Designing a nanobody against a Desulfobulbus PilZ domain

How can a binder grip a surface that mixes charged side chains, hydrophobic patches and exposed backbone? Burying a polar group costs it its water, so a partner must supply hydrogen bonds as well as a close fit. That is the problem posed by this site on a PilZ domain-containing protein from Desulfobulbus. All structures and outcomes here come from a structural model and, though plausible, are unverified by experiment.

Target sequence: MDKRQYPRIKVRNMHIDVSDGIGACSGTVHDISRSGLCLFDLPARVGRKSASYTVVVSHGDRLFKFRVRPRWQTADRLYKRMGVEIADPPARWRDYVHALEPVARRNG

Starting nanobody: QVQLQESGGGLVQAGGSLRLSCAASGRTFSTTPMGWFRQAPGKEREFVAAIFSYAGITNYADSVKGRFTISRDNAKNTVYLQMNSLKPEDTAVYYCAANRFFYPDSEDAYWGQGTQVTVSS

In silico complex, binder last:
């Protein structure tokens, strides 16, 4: 089986708080994988001063705290979008995301 | 009109403790981040601690981890900073912040006027 990355899943009503060592902000999560997140609605100044940030992700009654590394960012009018990689994804996170993944390859 | 009012600062010997309070009025902040910053003379305002929207999840600056505890009482619209094992380098004016964004130079955040903490050796 040749898989280069875990599947990405678009989500609704998933929120993120970011602490980058200079300040804190809230944003929204557009999509997730077992190892990463795509973040929307971040202020443009969200940190270029650190190689990694602490985030708290909430979805329903589920909460996850971990460190992420920025991988890309792009302007989105008055805000920015940011792709981040989870530094050491907790098993709770990987299992949660896995349960949300489409069943695409059961016997392949 | 939103206002944040800090209290609980003062003079304390090294090794001592203080508890800061920040009472918010004019709006409820139960679902937004709140936090504490500090500014020592001649230095930029720096992050100390944040408490996030849910379940008391917190983050701390490395310099205060294990000594400071941030907490929130949503019924009182108030955030607290319990400061233990204080050191002279903790001497600063402590500021409360709230809103979706709170960066030191941000006009998007609400800030208190600050409370002085002085730690003597």
């Amino acid at each position: 089986m040749d898989k280069r990355q875990y599947p990405r899943i678009k989500v609704r009503n998933m929120h993120i708080d970011v602490s980058d060592g200079i300040g804190a902000c809230s944003g929204t999560v557009h999509d997730i994988s077992r190892s990463g997140l795509c973040l929307f609605d971040l202020p443009a100044r969200v940190g270029r001063k650190s190689a990694s940030y602490t985030v708290v992700v909430s979805h329903g009654d589920r909460l996850f705290k971990f460190r992420v590394r920025p991988r890309w960012q792009t302007a989105d009018r008055l805000y920015k979008r940011m792709g981040v990689e989870i530094a050491d994804p907790p098993a709770r996170w990987r299992d949660y995301v896995h349960a949300l993944e489409p069943v695409a390859r059961r016997n392949g | 009109q939103v206002q944040l009012q800090e209290s609980g600062g003062g003079l304390v010997q090294a090794g001592g403790s203080l508890r800061l309070s920040c009472a918010a009025s004019g709006r409820t902040f139960s679902t937004t981040p709140m936090g504490w910053f500090r500014q020592a003379p001649g230095k930029e305002r720096e992050f100390v601690a944040a408490i996030f929207s849910y379940a008391g999840i917190t983050n701390y600056a490395d310099s205060v981890k294990g000594r400071f505890t941030i907490s929130r009482d949503n019924a009182k619209n108030t955030v607290y900073l319990q400061m233990n094992s204080l050191k002279p380098e903790d001497t600063a004016v402590y500021y409360c912040a709230a809103n979706r964004f709170f960066y030191p130079d941000s006009e998007d955040a609400y800030w208190g006027q600050g409370t002085q903490v002085t730690v003597s050796s």

Numbering runs sequentially along each chain and follows no antibody scheme. Each mutant is made from the running best, initially the starting nanobody, and compared with it.

1. What do R100M and D105L do together in CDR3? The binder's Arg100 hydrogen-bonds to the backbone of target Ser26 and Asp41, while its Asp105 only grazes target Arg45. Computed binding goes down, and the mutant has no reliable pose. Methionine cannot reproduce arginine's side-chain hydrogen bonds, a plausible cost, but either substitution could be responsible.

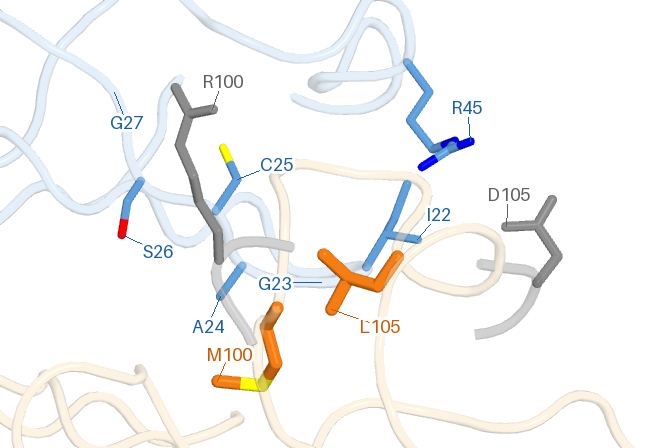
R100M and D105L laid onto the earlier pose near target Ser26 and Arg45, with old side chains gray, new ones orange and target residues blue. Dashes in these pictures mark polar contacts in a single prediction; the discussion ignores those that don't recur across predictions.

2. How does F52R with F101W fare? In CDR2, Phe52 rests against target Asp17, Ser19 and Val56; in CDR3, Phe101 meets target Cys25, Pro43 and Tyr79. The pair is predicted to bind worse, and its placement is uncertain. A partly buried charge or an oversized ring could each disturb the fit.

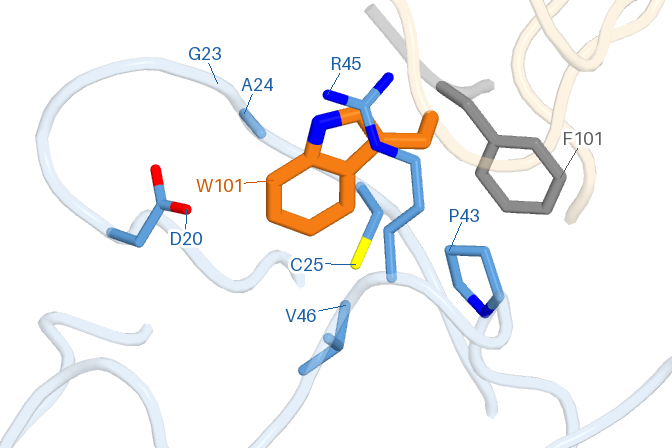
F101W near target Cys25, Pro43 and Arg45.

3. What follows from I57K? The binder's Ile57 lies against target Val56, Leu63 and Lys65. Computed binding drops, with no dependable structure for the complex. Lysine probably suits this spot poorly because it brings charge to a hydrophobic patch beside another lysine.

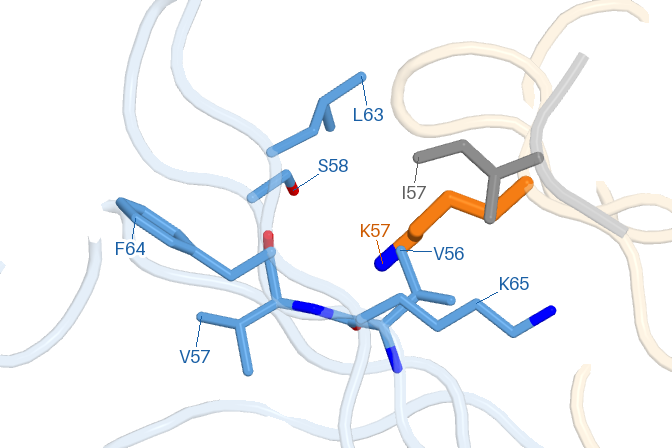
I57K laid onto the earlier pose beside target Val56, Leu63 and Lys65.

4. Does S106T matter? The binder's Ser106 has no lasting contact with the target. Predicted binding is about the same, so the substitution is not kept. Threonine also makes no stable contact, which may explain the indifference, although hydrogen bonds from binder Ser53 to target Asp17 and binder Thr58 to target Lys65 disappear.

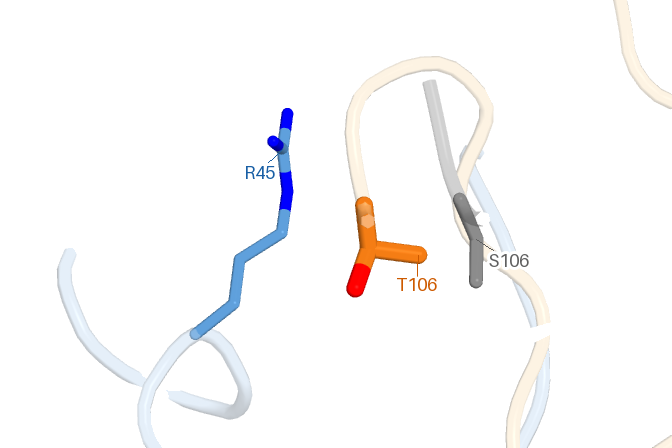
S106T with target Arg45.

5. What is the effect of Y103D? The binder's Tyr103 hydrogen-bonds to target Asp20 and lies along target Ile22 through Cys25. The mutant is expected to bind worse and cannot be placed with confidence. Aspartate removes the ring and would probably repel the target's Asp20.

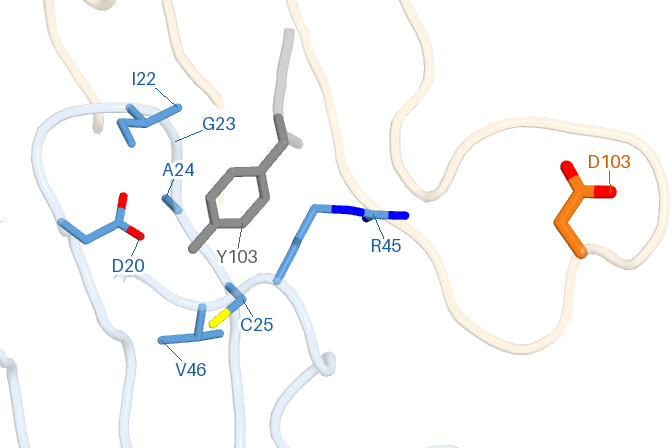
Y103D laid onto the earlier pose near target Asp20, Ile22 and Cys25.

6. And Y103I, which puts a hydrophobic residue in place of that same tyrosine beside target Asp20? Computed binding goes down, again without a trustworthy pose. Isoleucine avoids charge repulsion, but it is short and branched and has no hydroxyl, so hydrophobicity alone seems insufficient.

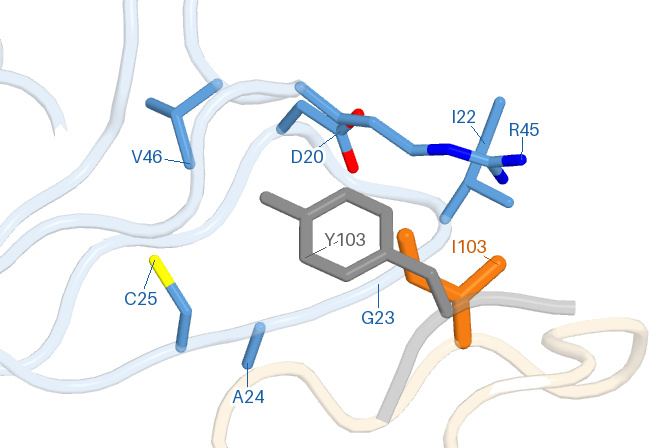
Y103I near target Asp20, Ile22 and Ala24.

7. What happens with N59M and F101S? The binder's Asn59 hydrogen-bonds to target Ser19, and its Phe101 contacts target Cys25, Pro43 and Tyr79. Computed binding goes up, and this mutant becomes the running best. Met59 spreads across target Asp17, Ser19 and Val56, while Ser101 keeps Cys25 and Pro43 but loses Tyr79. Binder Tyr54 gains a hydrogen bond to target His15, as those from binder Ser53 and Thr58 lapse. Broader packing by methionine is a plausible cause, though the substitutions are not tested separately.

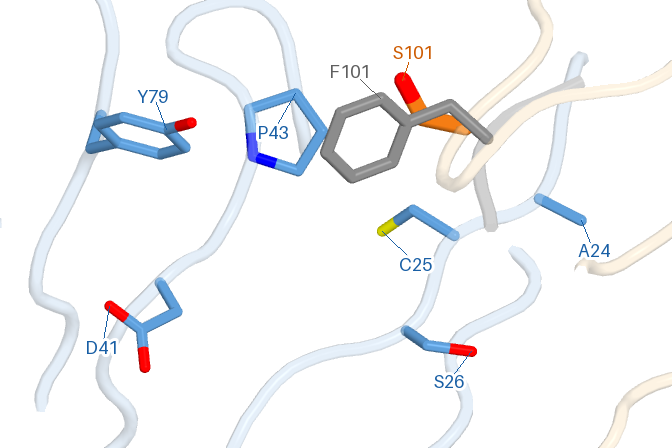
F101S near target Cys25, Pro43 and Tyr79.

8. How does M59L compare? The binder's Met59 spans target Asp17, Ser19 and Val56. Leucine is predicted to bind worse. It touches only Ser19, and binder Tyr54 and Ser101 lose, respectively, the hydrogen bond to target His15 and the contact with target Pro43. Methionine's longer, unbranched chain probably reaches surface that leucine cannot.

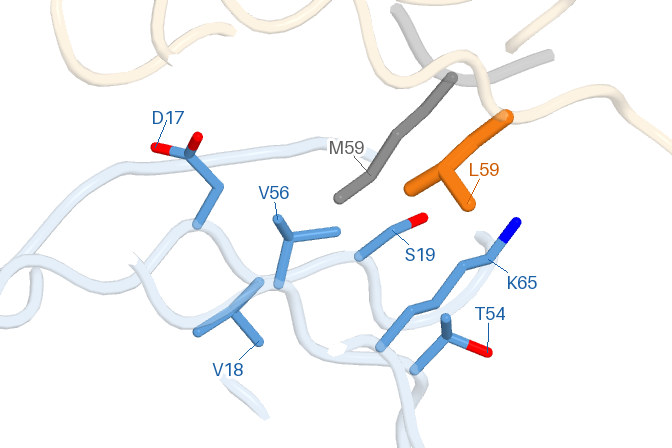
M59L near target Asp17, Ser19 and Val56.

9. What does F52V do? The binder's Phe52 now sits against target Asp17 and Ala24. Computed binding falls, leaving the pose in doubt. Valine is likely too small to cover the surface under the ring.

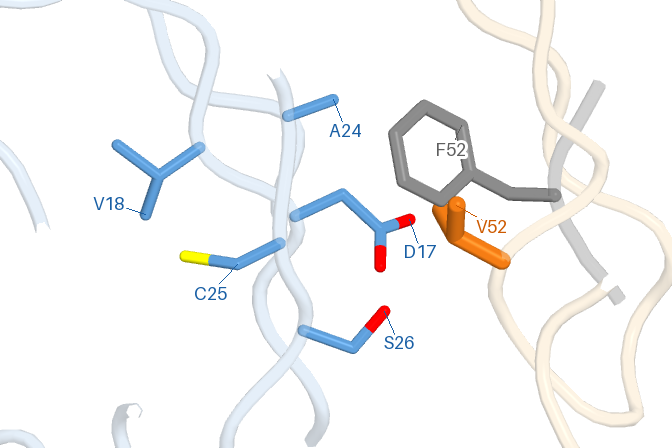
F52V near target Asp17 and Ala24.

10. What comes of Y103F, which removes only a hydroxyl? The binder's Tyr103 hydrogen-bonds to target Asp20 and contacts target Ile22, Gly23, Arg45 and Val46. Predicted binding weakens, and no convincing pose emerges. Since the ring remains, the hydroxyl's bond to Asp20 is the likely missing piece.

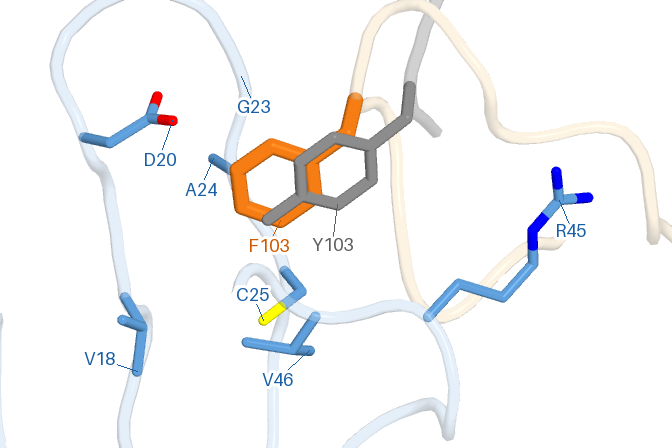
Y103F near target Asp20, Arg45 and Val46.

11. Where do Y54H and F102K lead? The binder's Tyr54 touches and hydrogen-bonds to target His15, while its Phe102 rests on target Ala24 and pairs with it backbone to backbone. Computed binding goes down sharply, with no settled pose. Histidine may be too short, or lysine's charge unwelcome beside the paired backbones; the two cannot be told apart here.

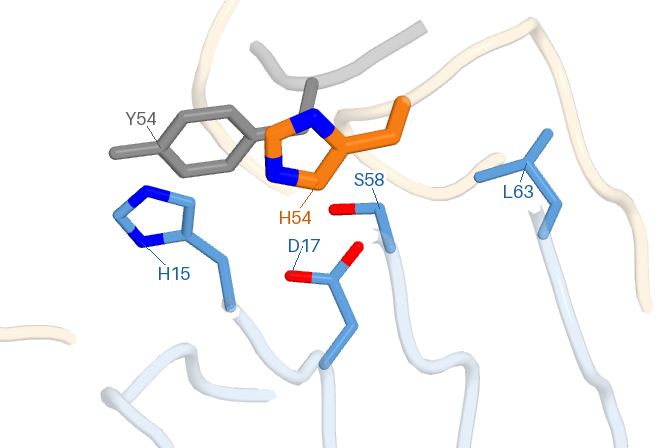
Y54H near target His15, Asp17 and Ser58.

12. What about R100E with F102N? The binder's Arg100 bonds to the backbone of target Ser26 and Asp41 and touches target Tyr79, and its Phe102 pairs with target Ala24. This mutant is predicted to bind far worse, and its position is unresolved. Glutamate cannot donate hydrogen bonds to backbone carbonyls and may repel target Asp41, though the polar asparagine could also contribute.

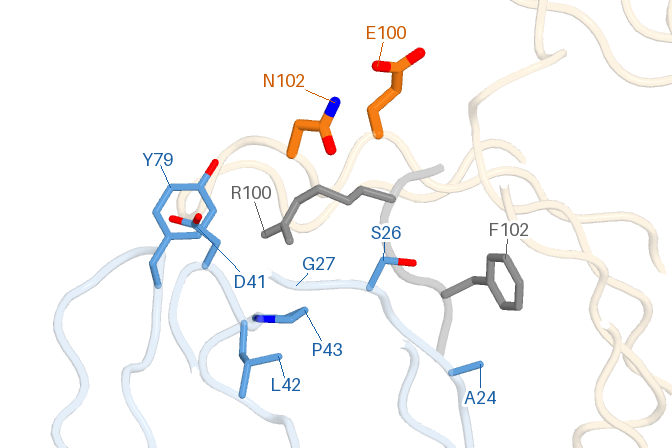
R100E and F102N laid onto the earlier pose near target Ala24, Ser26 and Asp41.

13. What does F102M bring? The binder's Phe102 has both packing and a backbone hydrogen bond with target Ala24. Computed binding rises greatly, giving a new running best. Met102 keeps the hydrogen bond but gives up the packing, while binder Arg100 gains contact with target Ser26 and Asp41. A slimmer, flexible side chain may let CDR3 settle better, although the contacts hardly explain so large a gain.

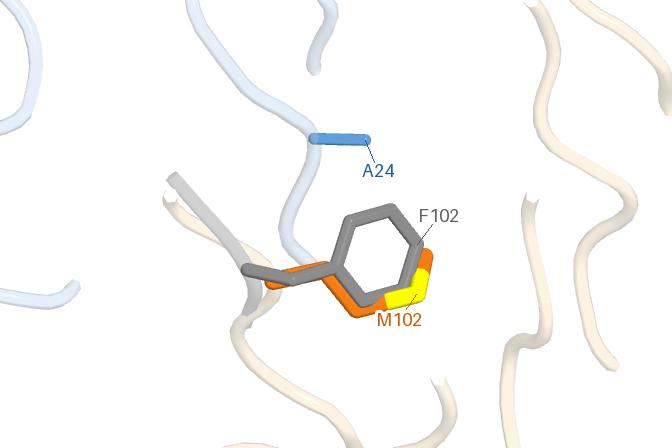
F102M with target Ala24.

14. How do F52G and A55I play out? The binder's Phe52 covers target Asp17 and Ala24, and its Ala55 touches target Leu63. The predicted result is far worse binding. Gly52 scarcely reaches Asp17, and Ile55 still meets only Leu63. Binder Met59, Arg100 and Pro104 lose contact with target Val56, Asp41 and Ile22, respectively. Given the F52V result, the missing ring is the likelier cause, but A55I may share the blame.

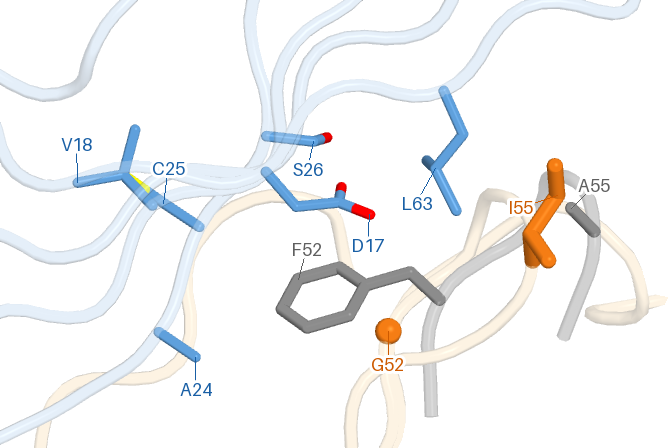
F52G and A55I near target Asp17, Ala24 and Leu63.

15. What happens when S101F restores the original residue? The binder's Ser101 now touches just target Pro43. Computed binding goes up, and the mutant takes over as the running best. Phe101 contacts target Leu42, Pro43 and Tyr79, and binder Tyr54 gains target Ser58, though binder Arg100 loses its packing against target Asp41. The ring probably fills a hydrophobic patch that serine leaves open, which suggests that N59M drove the gain in mutant 7.

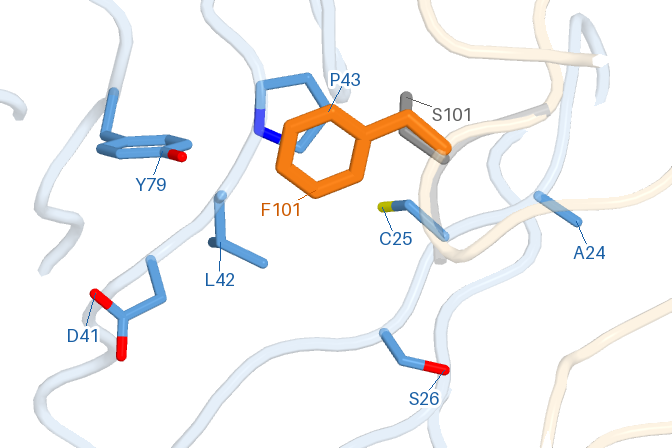
S101F near target Leu42, Pro43 and Tyr79.

16. What is the result of M102W? The binder's Met102 engages target Ala24 through its backbone. Tryptophan is predicted to bind far worse. It keeps that bond and adds packing on Ala24, and binder Tyr103 picks up target Val46. However, the binder's framework Phe47 loses target Gly23 and Ala24, and its Tyr54 loses target His15. The bulky ring seems to displace other parts of the interface, consistent with methionine outperforming phenylalanine.

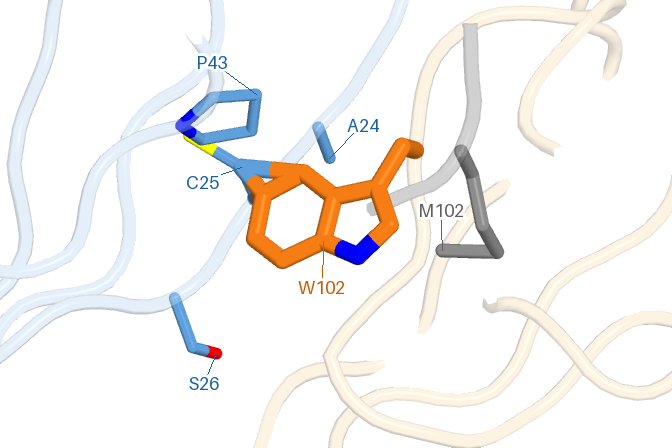
M102W near target Ala24, Cys25 and Ser26.

17. How does Y103L fare in this background? The binder's Tyr103 bonds to target Asp20 and lies against target Ile22, Gly23, Cys25 and Arg45. Computed binding plunges, and no credible pose is found. Like the other replacements here, leucine lacks the hydroxyl-tipped ring that appears to anchor the loop.

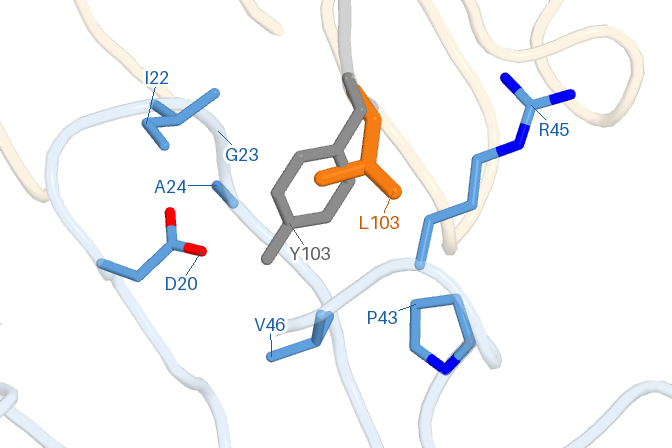
Y103L near target Asp20, Ile22 and Arg45.

18. What do Y54R and S106T do together? The binder's Tyr54 touches target His15 and Ser58, while its Ser106 has no persistent partner. The mutant is predicted to bind better and becomes the running best. Arg54 stays against His15 and forms a salt bridge with target Asp17. Thr106 meets target Arg45 and binder Tyr103 gains target Val46, while binder Phe47 loses target Ala24. The salt bridge is an appealing explanation, since S106T alone was neutral earlier, but that was in another background and both may contribute.

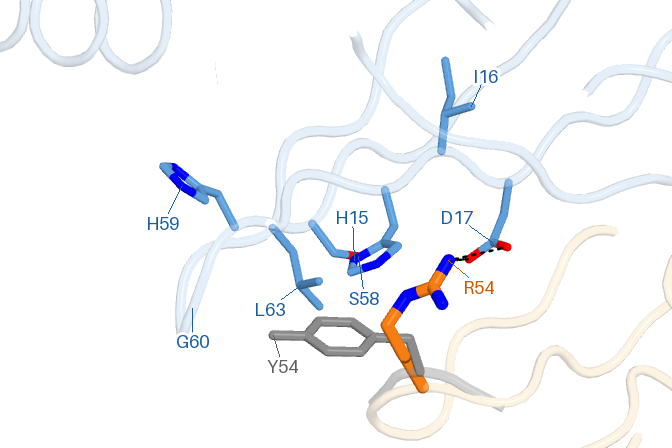
Y54R near target His15, Asp17 and Ser58.

This last mutant is the best overall, with a confidently modelled interface and far better predicted binding than the start. It carries Y54R, N59M, F102M and S106T, with Phe101 restored.

Final nanobody: QVQLQESGGGLVQAGGSLRLSCAASGRTFSTTPMGWFRQAPGKEREFVAAIFSRAGITMYADSVKGRFTISRDNAKNTVYLQMNSLKPEDTAVYYCAANRFMYPDTEDAYWGQGTQVTVSS

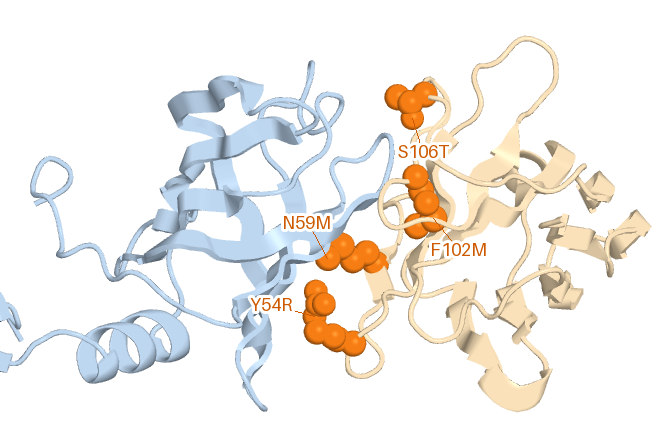
The whole final complex, with the target pale blue, the binder pale orange and side chains that differ from the start as orange spheres.

What, then, does this target want? In CDR3, the predictions favor backbone pairing of binder positions 100 and 102 with target Ser26 and Ala24. They favor arginine at 100 to bond with the target's backbone, phenylalanine at 101 over target Leu42, Pro43 and Tyr79, and a slim methionine at 102. Tyrosine at 103, bonded to target Asp20, outperforms every replacement tried. Binder Asp105 and Thr106 meet target Arg45, the former through a salt bridge.

In CDR2, the predictions favor phenylalanine at 52 over target Asp17 and Ala24, hydrophobic isoleucine at 57 against target Val56 and Leu63, and a long methionine at 59 reaching from target Ser19 to Val56. Arginine at 54 beside target Asp17 looks useful, though it is never tested alone. Framework Phe37 and Phe47 add cover over target Gly23.

The predictions argue against shrinking the binder's residue 52, putting lysine at 57 or leucine at 59, placing a bulky ring at 102, and removing the hydroxyl at 103. More tentatively, because the evidence comes from paired substitutions, they also disfavor giving up Arg100 or putting a polar side chain at 102.